Nanobody variants against an Aneurinibacillus CxxH/CxxC protein

A leucine sits among aspartates and glutamates on a helix of the CxxH/CxxC protein from Aneurinibacillus, a greasy spot on an acidic surface. That helix and the loops beside it form the site for our binder, a nanobody. All structures and outcomes here are computed rather than measured, so read every effect on binding as a prediction.

Target sequence: MLDPVKKEYLENGGERFIVCAADQLELALDEFVDEYGEAPDVYVLSEVEKEVVGWKAPKTCRYSAEKPAYILL

Starting nanobody: EVQLLESGGGEVQPGGSLRLSCAASGFTISSHFTHWYRQAPGKQREWVSTIGKSGYTYYASSVKGRFTISRDNAKNTLYLQMSSLRAEDTAVYYCAKYKSGYYYGEEAEYWGQGTLVTVKP

Structure prediction before any mutation:
């Protein structure tokens, strides 16, 4: 289940997140911490799309054109 | 001005090895995440490997165990050692660097011109 704070953030158009394929997760974690100075929560992207109605996930990962599997935020 | 220049491409037999280089200028490579990508004709650009600021390395599952990313900070140069090459590794290889800051949906901002690797049938 998505943290209520993170859900509200996405509902309000927040853009501070990384989406990635499964084999990109370690890289995405390292880059998130480097960029923002804090550890993200990690969610299965399809579950976030179900829970945050009307929110449109990016179609491609940060590092490739693959369909994303995870979101870090 | 940021510049990236790839070299070391060529033709190889299946099972062969090549070492690619990416000479960087305009930034210090040890201060950034730097990446190798590749693009085969008619296909989308594919992430291959990344080396982080601390030197930790990351690999796409398709190349893990066969390719090794590294860098020489004194030469400001990124490397990709490719081994056990296969026909599907045929592509133009690019090194890349992202801008600072997060912008979802953005690709890497700075790219080299690429170096061609052809693995013969």
């Amino acid at each position: 289940m998505l943290d209520p704070v993170k859900k509200e953030y996405l509902e309000n158009g927040g853009e501070r997140f990384i989406v990635c394929a499964a084999d990109q997760l370690e890289l995405a974690l390292d880059e998130f911490v480097d960029e923002y100075g804090e550890a993200p929560d990690v969610y299965v992207l399809s579950e976030v799309e179900k829970e945050v109605v009307g929110w449109k996930a990016p179609k491609t990962c940060r590092y490739s054109a693959e369909k994303p599997a995870y979101i870090l935020l | 001005e940021v510049q990236l220049l790839e070299s070391g491409g060529g033709e190889v037999q299946p099972g062969g090895s090549l070492r690619l280089s990416c000479a960087a200028s305009g930034f210090t490579i040890s201060s950034h995440f730097t990446h190798w990508y590749r693009q085969a004709p008619g296909k989308q650009r594919e992430w291959v490997s990344t080396i982080g600021k601390s030197g930790y390395t990351y690999y796409a599952s398709s190349v893990k165990g066969r390719f090794t990313i590294s860098r020489d900070n004194a030469k400001n140069t990124l490397y990709l050692q490719m081994s056990s090459l296969r026909a599907e590794d045929t592509a133009v290889y690019y090194c890349a660097k992202y801008k600072s800051g997060y912008y979802y949906g953005e690709e890497a901002e700075y790219w080299g011109q690429g170096t061609l690797v052809t693995v013969k049938p």

Numbering runs sequentially along each chain, not by an antibody scheme. In the starting model, the nanobody's F33, W47, T50 and Y58 surround that leucine, L27. Its third binding loop, CDR3, reaches toward the target's F17, P58, R62 and Y63. Each mutant is built from and compared with the template, meaning the best design so far.

1. Y59H, in CDR2, ranks about level with the starting design, which remains the template. Tyrosine and histidine both only graze the target's D23, so there seems little to gain or lose. Elsewhere, the nanobody's Y104 loses its contact with the target's E15.

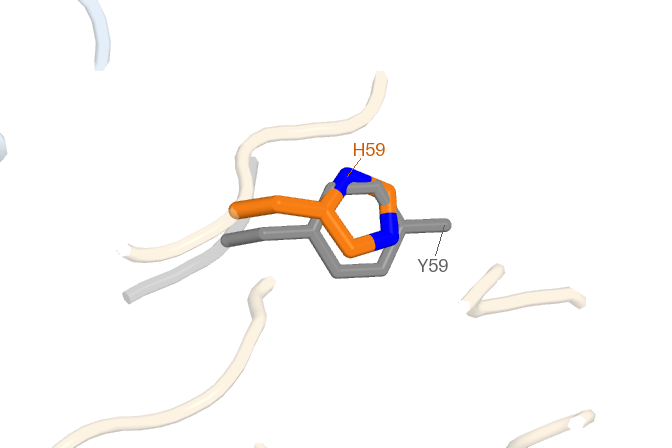
Y59H, with the old side chain in gray and the new one in orange; target residues, blue in the close-ups, are too distant to be drawn here. These views use one predicted model apiece and draw its polar contacts as dashes; some don't hold up in repeat predictions, and the text doesn't count them.

2. Y58M in CDR2 and G101R in CDR3 together rank lower. Y58 lies against the target's E26, L27 and D30 and hydrogen-bonds to D30, while G101 just brushes the target's E35 and R62. The mutant cannot be placed reliably on the target. Methionine lacks tyrosine's ring and hydroxyl, a plausible cause, but the bulky arginine may contribute.

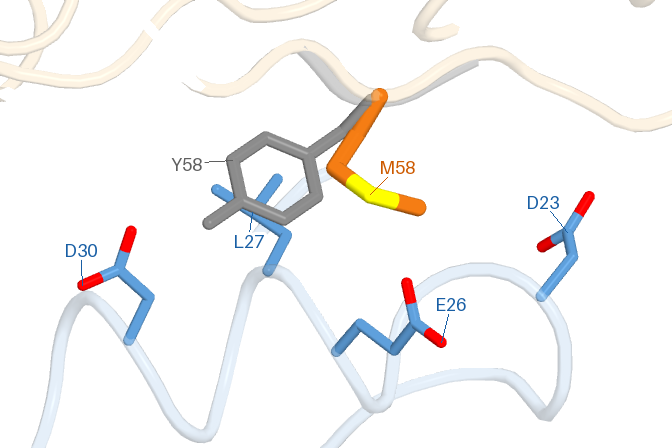
Y58M, overlaid on the template's pose, with target residues D23, E26, L27 and D30.

3. Y102L, in CDR3, is favored by the calculation and gives us a new template. The tyrosine rests against the target's I18, Y36 and R62, whereas leucine only skims R62. A smaller side chain may let the loop settle more comfortably, though the contacts alone do not explain the gain.

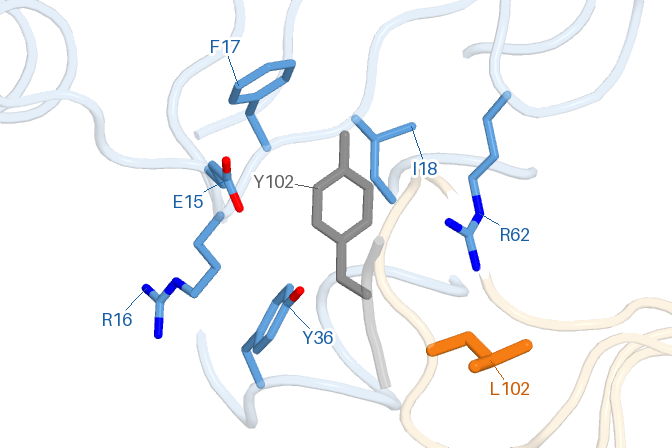
Y102L among target residues including I18, Y36 and R62.

4. Y56N in CDR2 with Y103G in CDR3 brings a predicted gain, and both join the template. Position 56 grazes the target's D30 before and after. Y103 has a marginal contact with the target's R62, and glycine has no lasting one. Shedding underused rings or loosening the loop might help, but neither substitution can be credited separately.

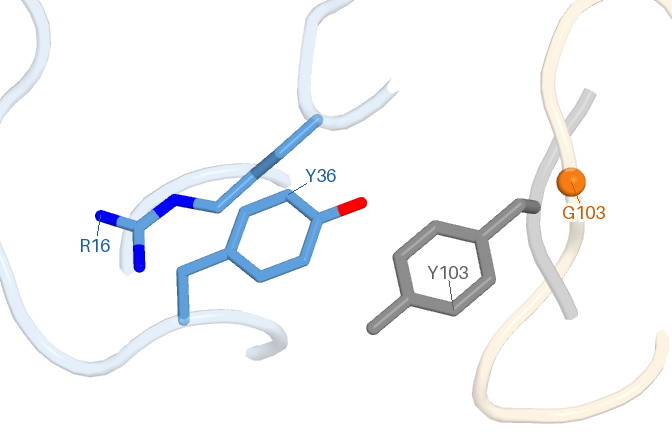
Y103G with target residues R16 and Y36.

5. L102H and Y104K, both in CDR3, leave the ranking about the same and are not kept. In the current template L102 leans on the target's R62, and histidine keeps that contact while adding a hydrogen bond. Lysine gives up Y104's packing against the target's F17 and P58 for a faint touch on E15. The nanobody's H35 and Y98 also stop packing against the target's Y63, so gains and losses may cancel.

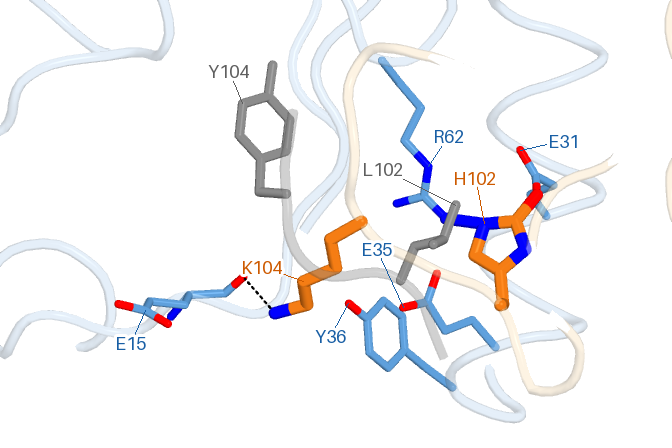
L102H and Y104K, with the template overlaid on the mutant's pose, near target residues E15, E31, E35, Y36 and R62.

6. F33L in CDR1 with Y104I in CDR3 is strongly disfavored by the calculation. F33 spreads across L27, D30, E31 and D34 on the target helix, and Y104 meets the target's F17 and P58. No dependable pose emerges for the mutant. Branched side chains may cover these surfaces less well than flat rings, though the two effects cannot be separated.

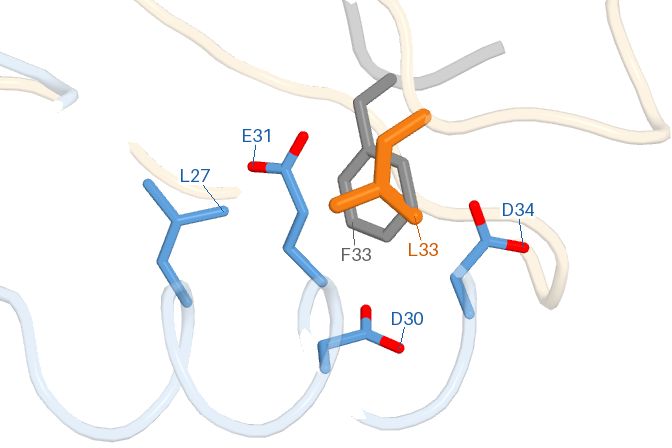
F33L with target residues L27, D30, E31 and D34.

7. Y104F alone makes little predicted difference, so the template stands. The ring moves from the target's F17 and P58 to its I18, F32, E35 and Y36, and the nanobody's Y98 loses its packing on the target's Y63. One largely hydrophobic resting place seems about as good as the other.

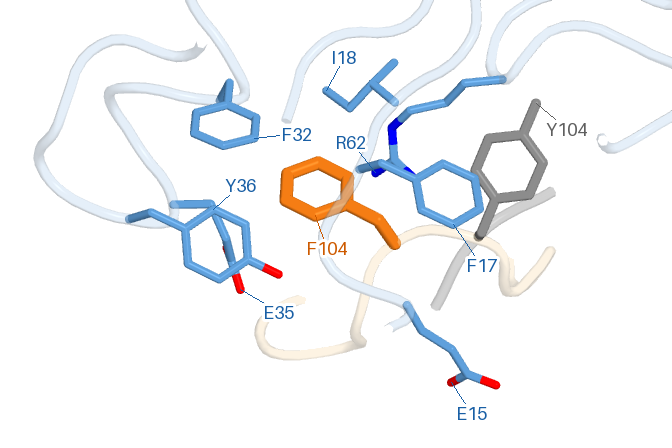
Y104F with target residues including F17, I18, F32, E35 and Y36.

8. G103D with Y104F ranks alongside the template and is set aside. This time the phenylalanine stays on the target's F17 and P58, suggesting that this packing does not need the hydroxyl. Aspartate at 103 just reaches the target's R62, where glycine has no steady partner.

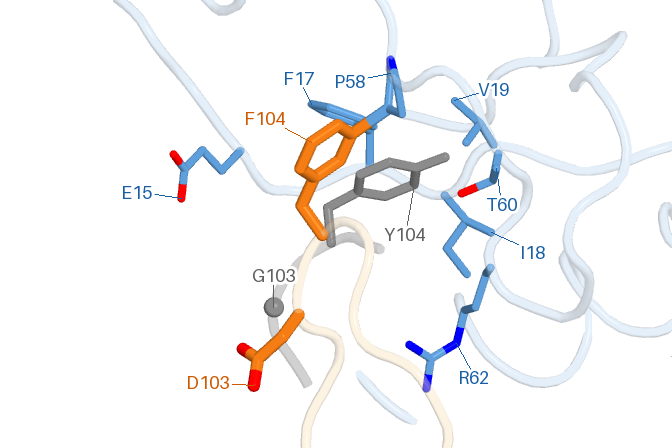
G103D and Y104F with target residues including F17, P58 and R62.

9. F33S with L102G produces a large predicted loss. Serine removes the ring covering the target helix, glycine removes the side chain lying on the target's R62, and the model finds no convincing placement. Lost packing at either position, or both, is a likely reason.

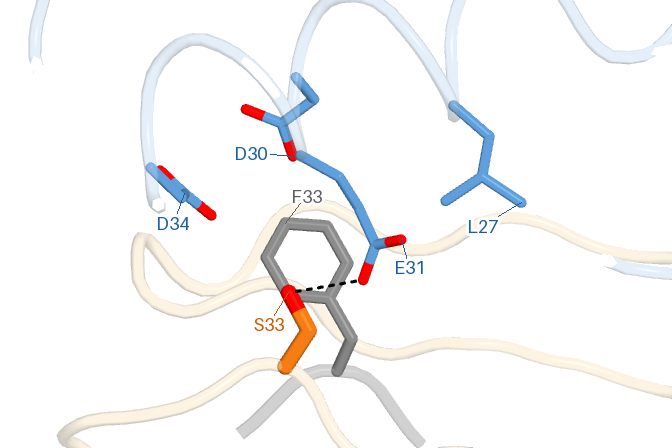
F33S with target residues L27, D30, E31 and D34.

10. Y104W is expected neither to help nor to hurt much, and tyrosine stays. The larger ring trades the target's F17 and P58 for its I18. This part of CDR3 appears to have room for several arrangements.

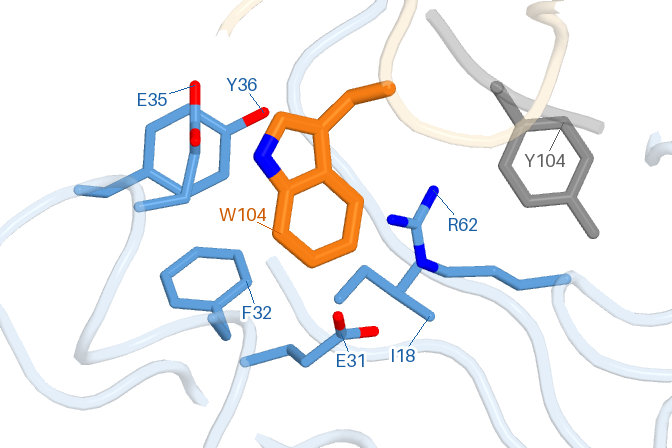
Y104W, with the template overlaid on the mutant's pose, near target residues including I18, F32 and Y36.

11. Y58K ranks far lower, and the mutant has no trustworthy pose. Lysine might seem a natural partner for the target's acidic E26 and D30. But tyrosine both packs along them and covers L27, while hydrogen-bonding to D30. With only one substitution involved, the inference is fairly direct: a flexible positive charge cannot replace that fit.

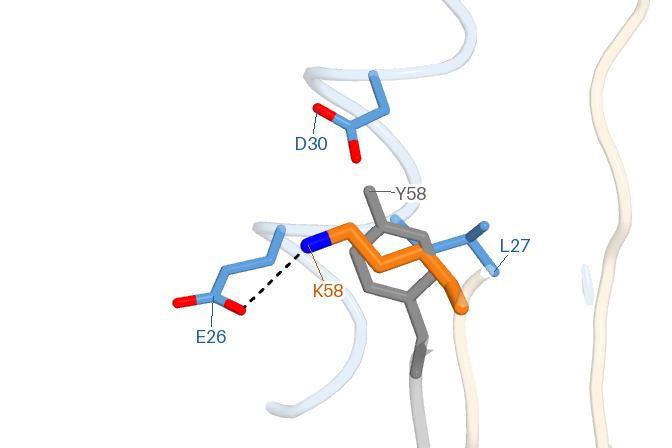
Y58K with target residues E26, L27 and D30.

12. F33N, paired with S100H in CDR3, is expected to hurt badly. The mutant's position on the target is uncertain. S100 has no steady target contact, so suspicion falls on swapping F33's broad contact with the helix for a small polar amide, although histidine could cause trouble of its own.

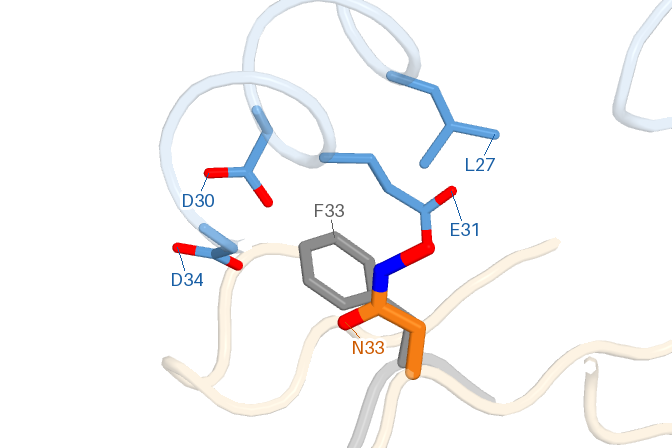
F33N with target residues L27, D30, E31 and D34.

13. G103D on its own leaves the ranking essentially unchanged and is not carried forward. Glycine makes no lasting contact, and aspartate only brushes the target's R62. Despite their opposite charges, the two form no salt bridge in the model.

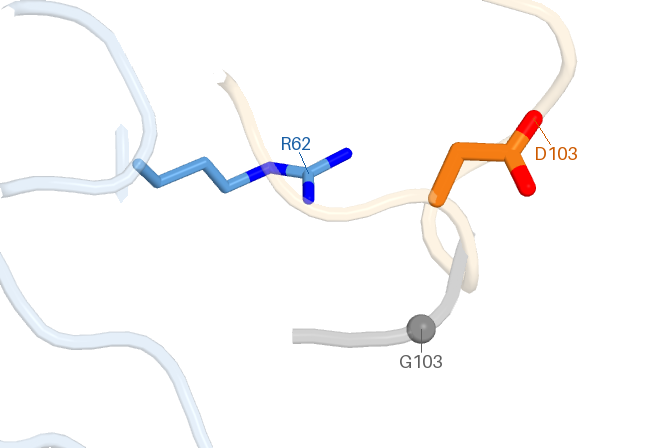
G103D with target residue R62.

14. T50W and K53T, both in CDR2, are heavily disfavored by the calculation. In the template, T50 tucks against the target's L27 and K53 forms a salt bridge with the target's D34. The mutant yields no reliable pose. Tryptophan may crowd the leucine, and threonine at 53 cannot supply the charge, so either could be responsible.

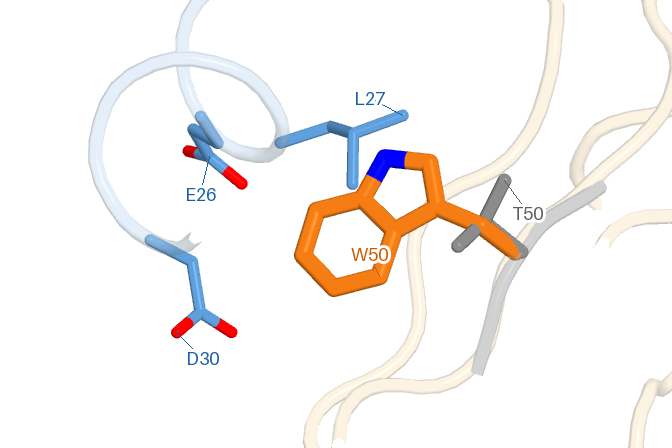
T50W, overlaid on the template's pose, with target residues E26, L27 and D30.

15. S100T with Y104P gives no clear predicted gain or loss, and the template is unchanged. Position 100 still has no steady partner. Proline rests on the target's F17 and P58 just as tyrosine does, which suggests that a compact nonpolar ring is enough there.

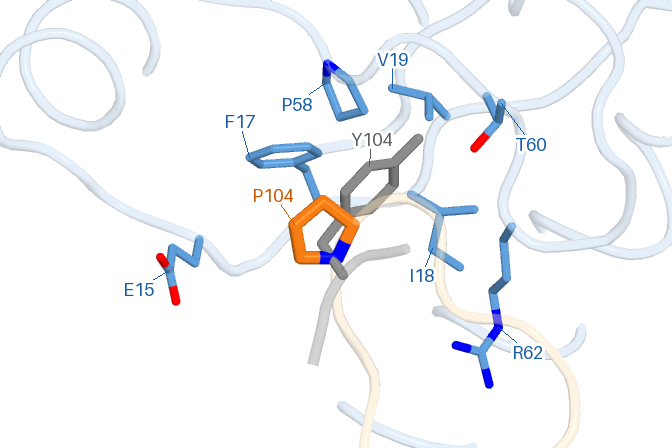
Y104P with target residues including F17, V19 and P58.

16. T50H with K53R ranks far below the template. With no credible pose, the fate of the contacts to the target's L27 and D34 is unknown. Arginine keeps the positive charge, hinting that bulk at position 50 is the problem, but its different shape could also upset the salt bridge.

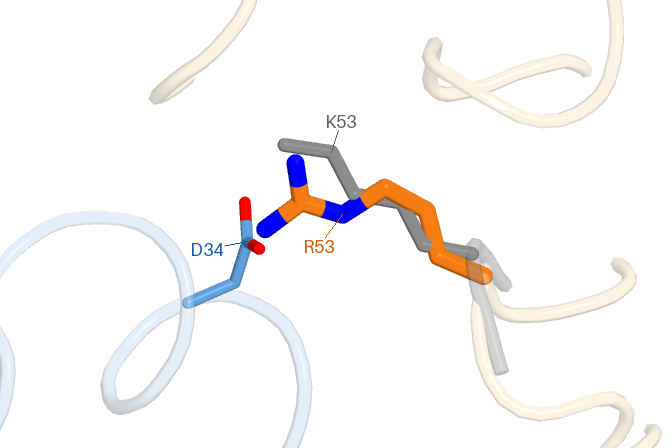
K53R, overlaid on the template's pose, with target residue D34.

17. Y98F and E109F, both in CDR3, rank higher and are kept. F98 retains the contact with the target's Y63 and adds one with R62. F109 lightly touches that arginine, whereas E109 has no steady contact. The loop also shifts: G103's backbone hydrogen-bonds to the target's R62, and Y104 leaves the target's F17 to pack against C61 and hydrogen-bond to the backbone of V19. The nanobody's H35 loses its packing on Y63. A better-seated loop may explain the gain, which belongs to the pair.

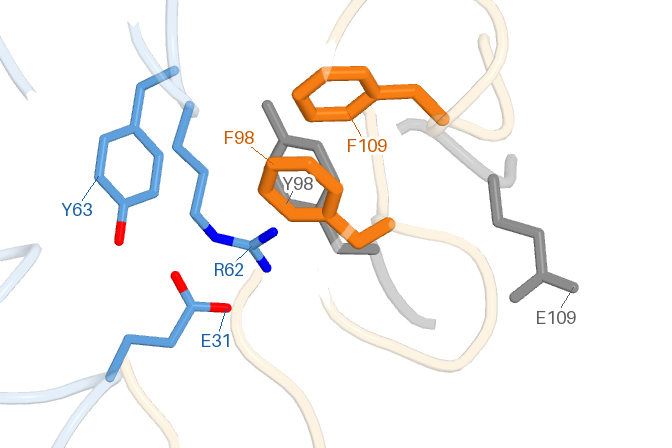
Y98F and E109F with target residues E31, R62 and Y63.

The best design overall is mutant 17, carrying Y56N, Y98F, Y102L, Y103G and E109F. It ranks far higher than the start, and its interface is predicted with moderate confidence.

Final nanobody: EVQLLESGGGEVQPGGSLRLSCAASGFTISSHFTHWYRQAPGKQREWVSTIGKSGNTYYASSVKGRFTISRDNAKNTLYLQMSSLRAEDTAVYYCAKFKSGLGYGEEAFYWGQGTLVTVKP

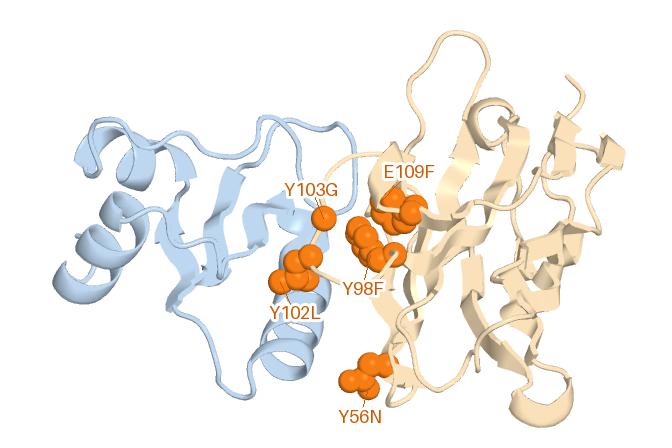
The final complex, with the target in pale blue, the nanobody in pale orange and the side chains that differ from the start as orange spheres.

So what does this target want? At the helix, the predictions favor close packing around the target's L27: a phenylalanine ring at nanobody position 33, a small threonine at 50, and a tyrosine at 58 that also hydrogen-bonds to the target's D30. Lysine at 53 pairs with the target's D34. The evidence is cleanest for Y58, since the other three change only in double mutants. In the nanobody framework, Y37 meets the target's Y63, S61 meets its D23, and W47 spans both, though none is varied.

In CDR3, the predictions favor a loop fitted around the target's R62, with leucine at 102, glycine at 103 (tested with N56) and the phenylalanine pair at 98 and 109. Position 104 accepts several side chains in the earlier template, though its tyrosine gains a hydrogen bond in the final model. The calculations argue against removing the rings at 33 and 58, putting bulk at 50, or trading a well-packed side chain for a positive charge just because the target is acidic.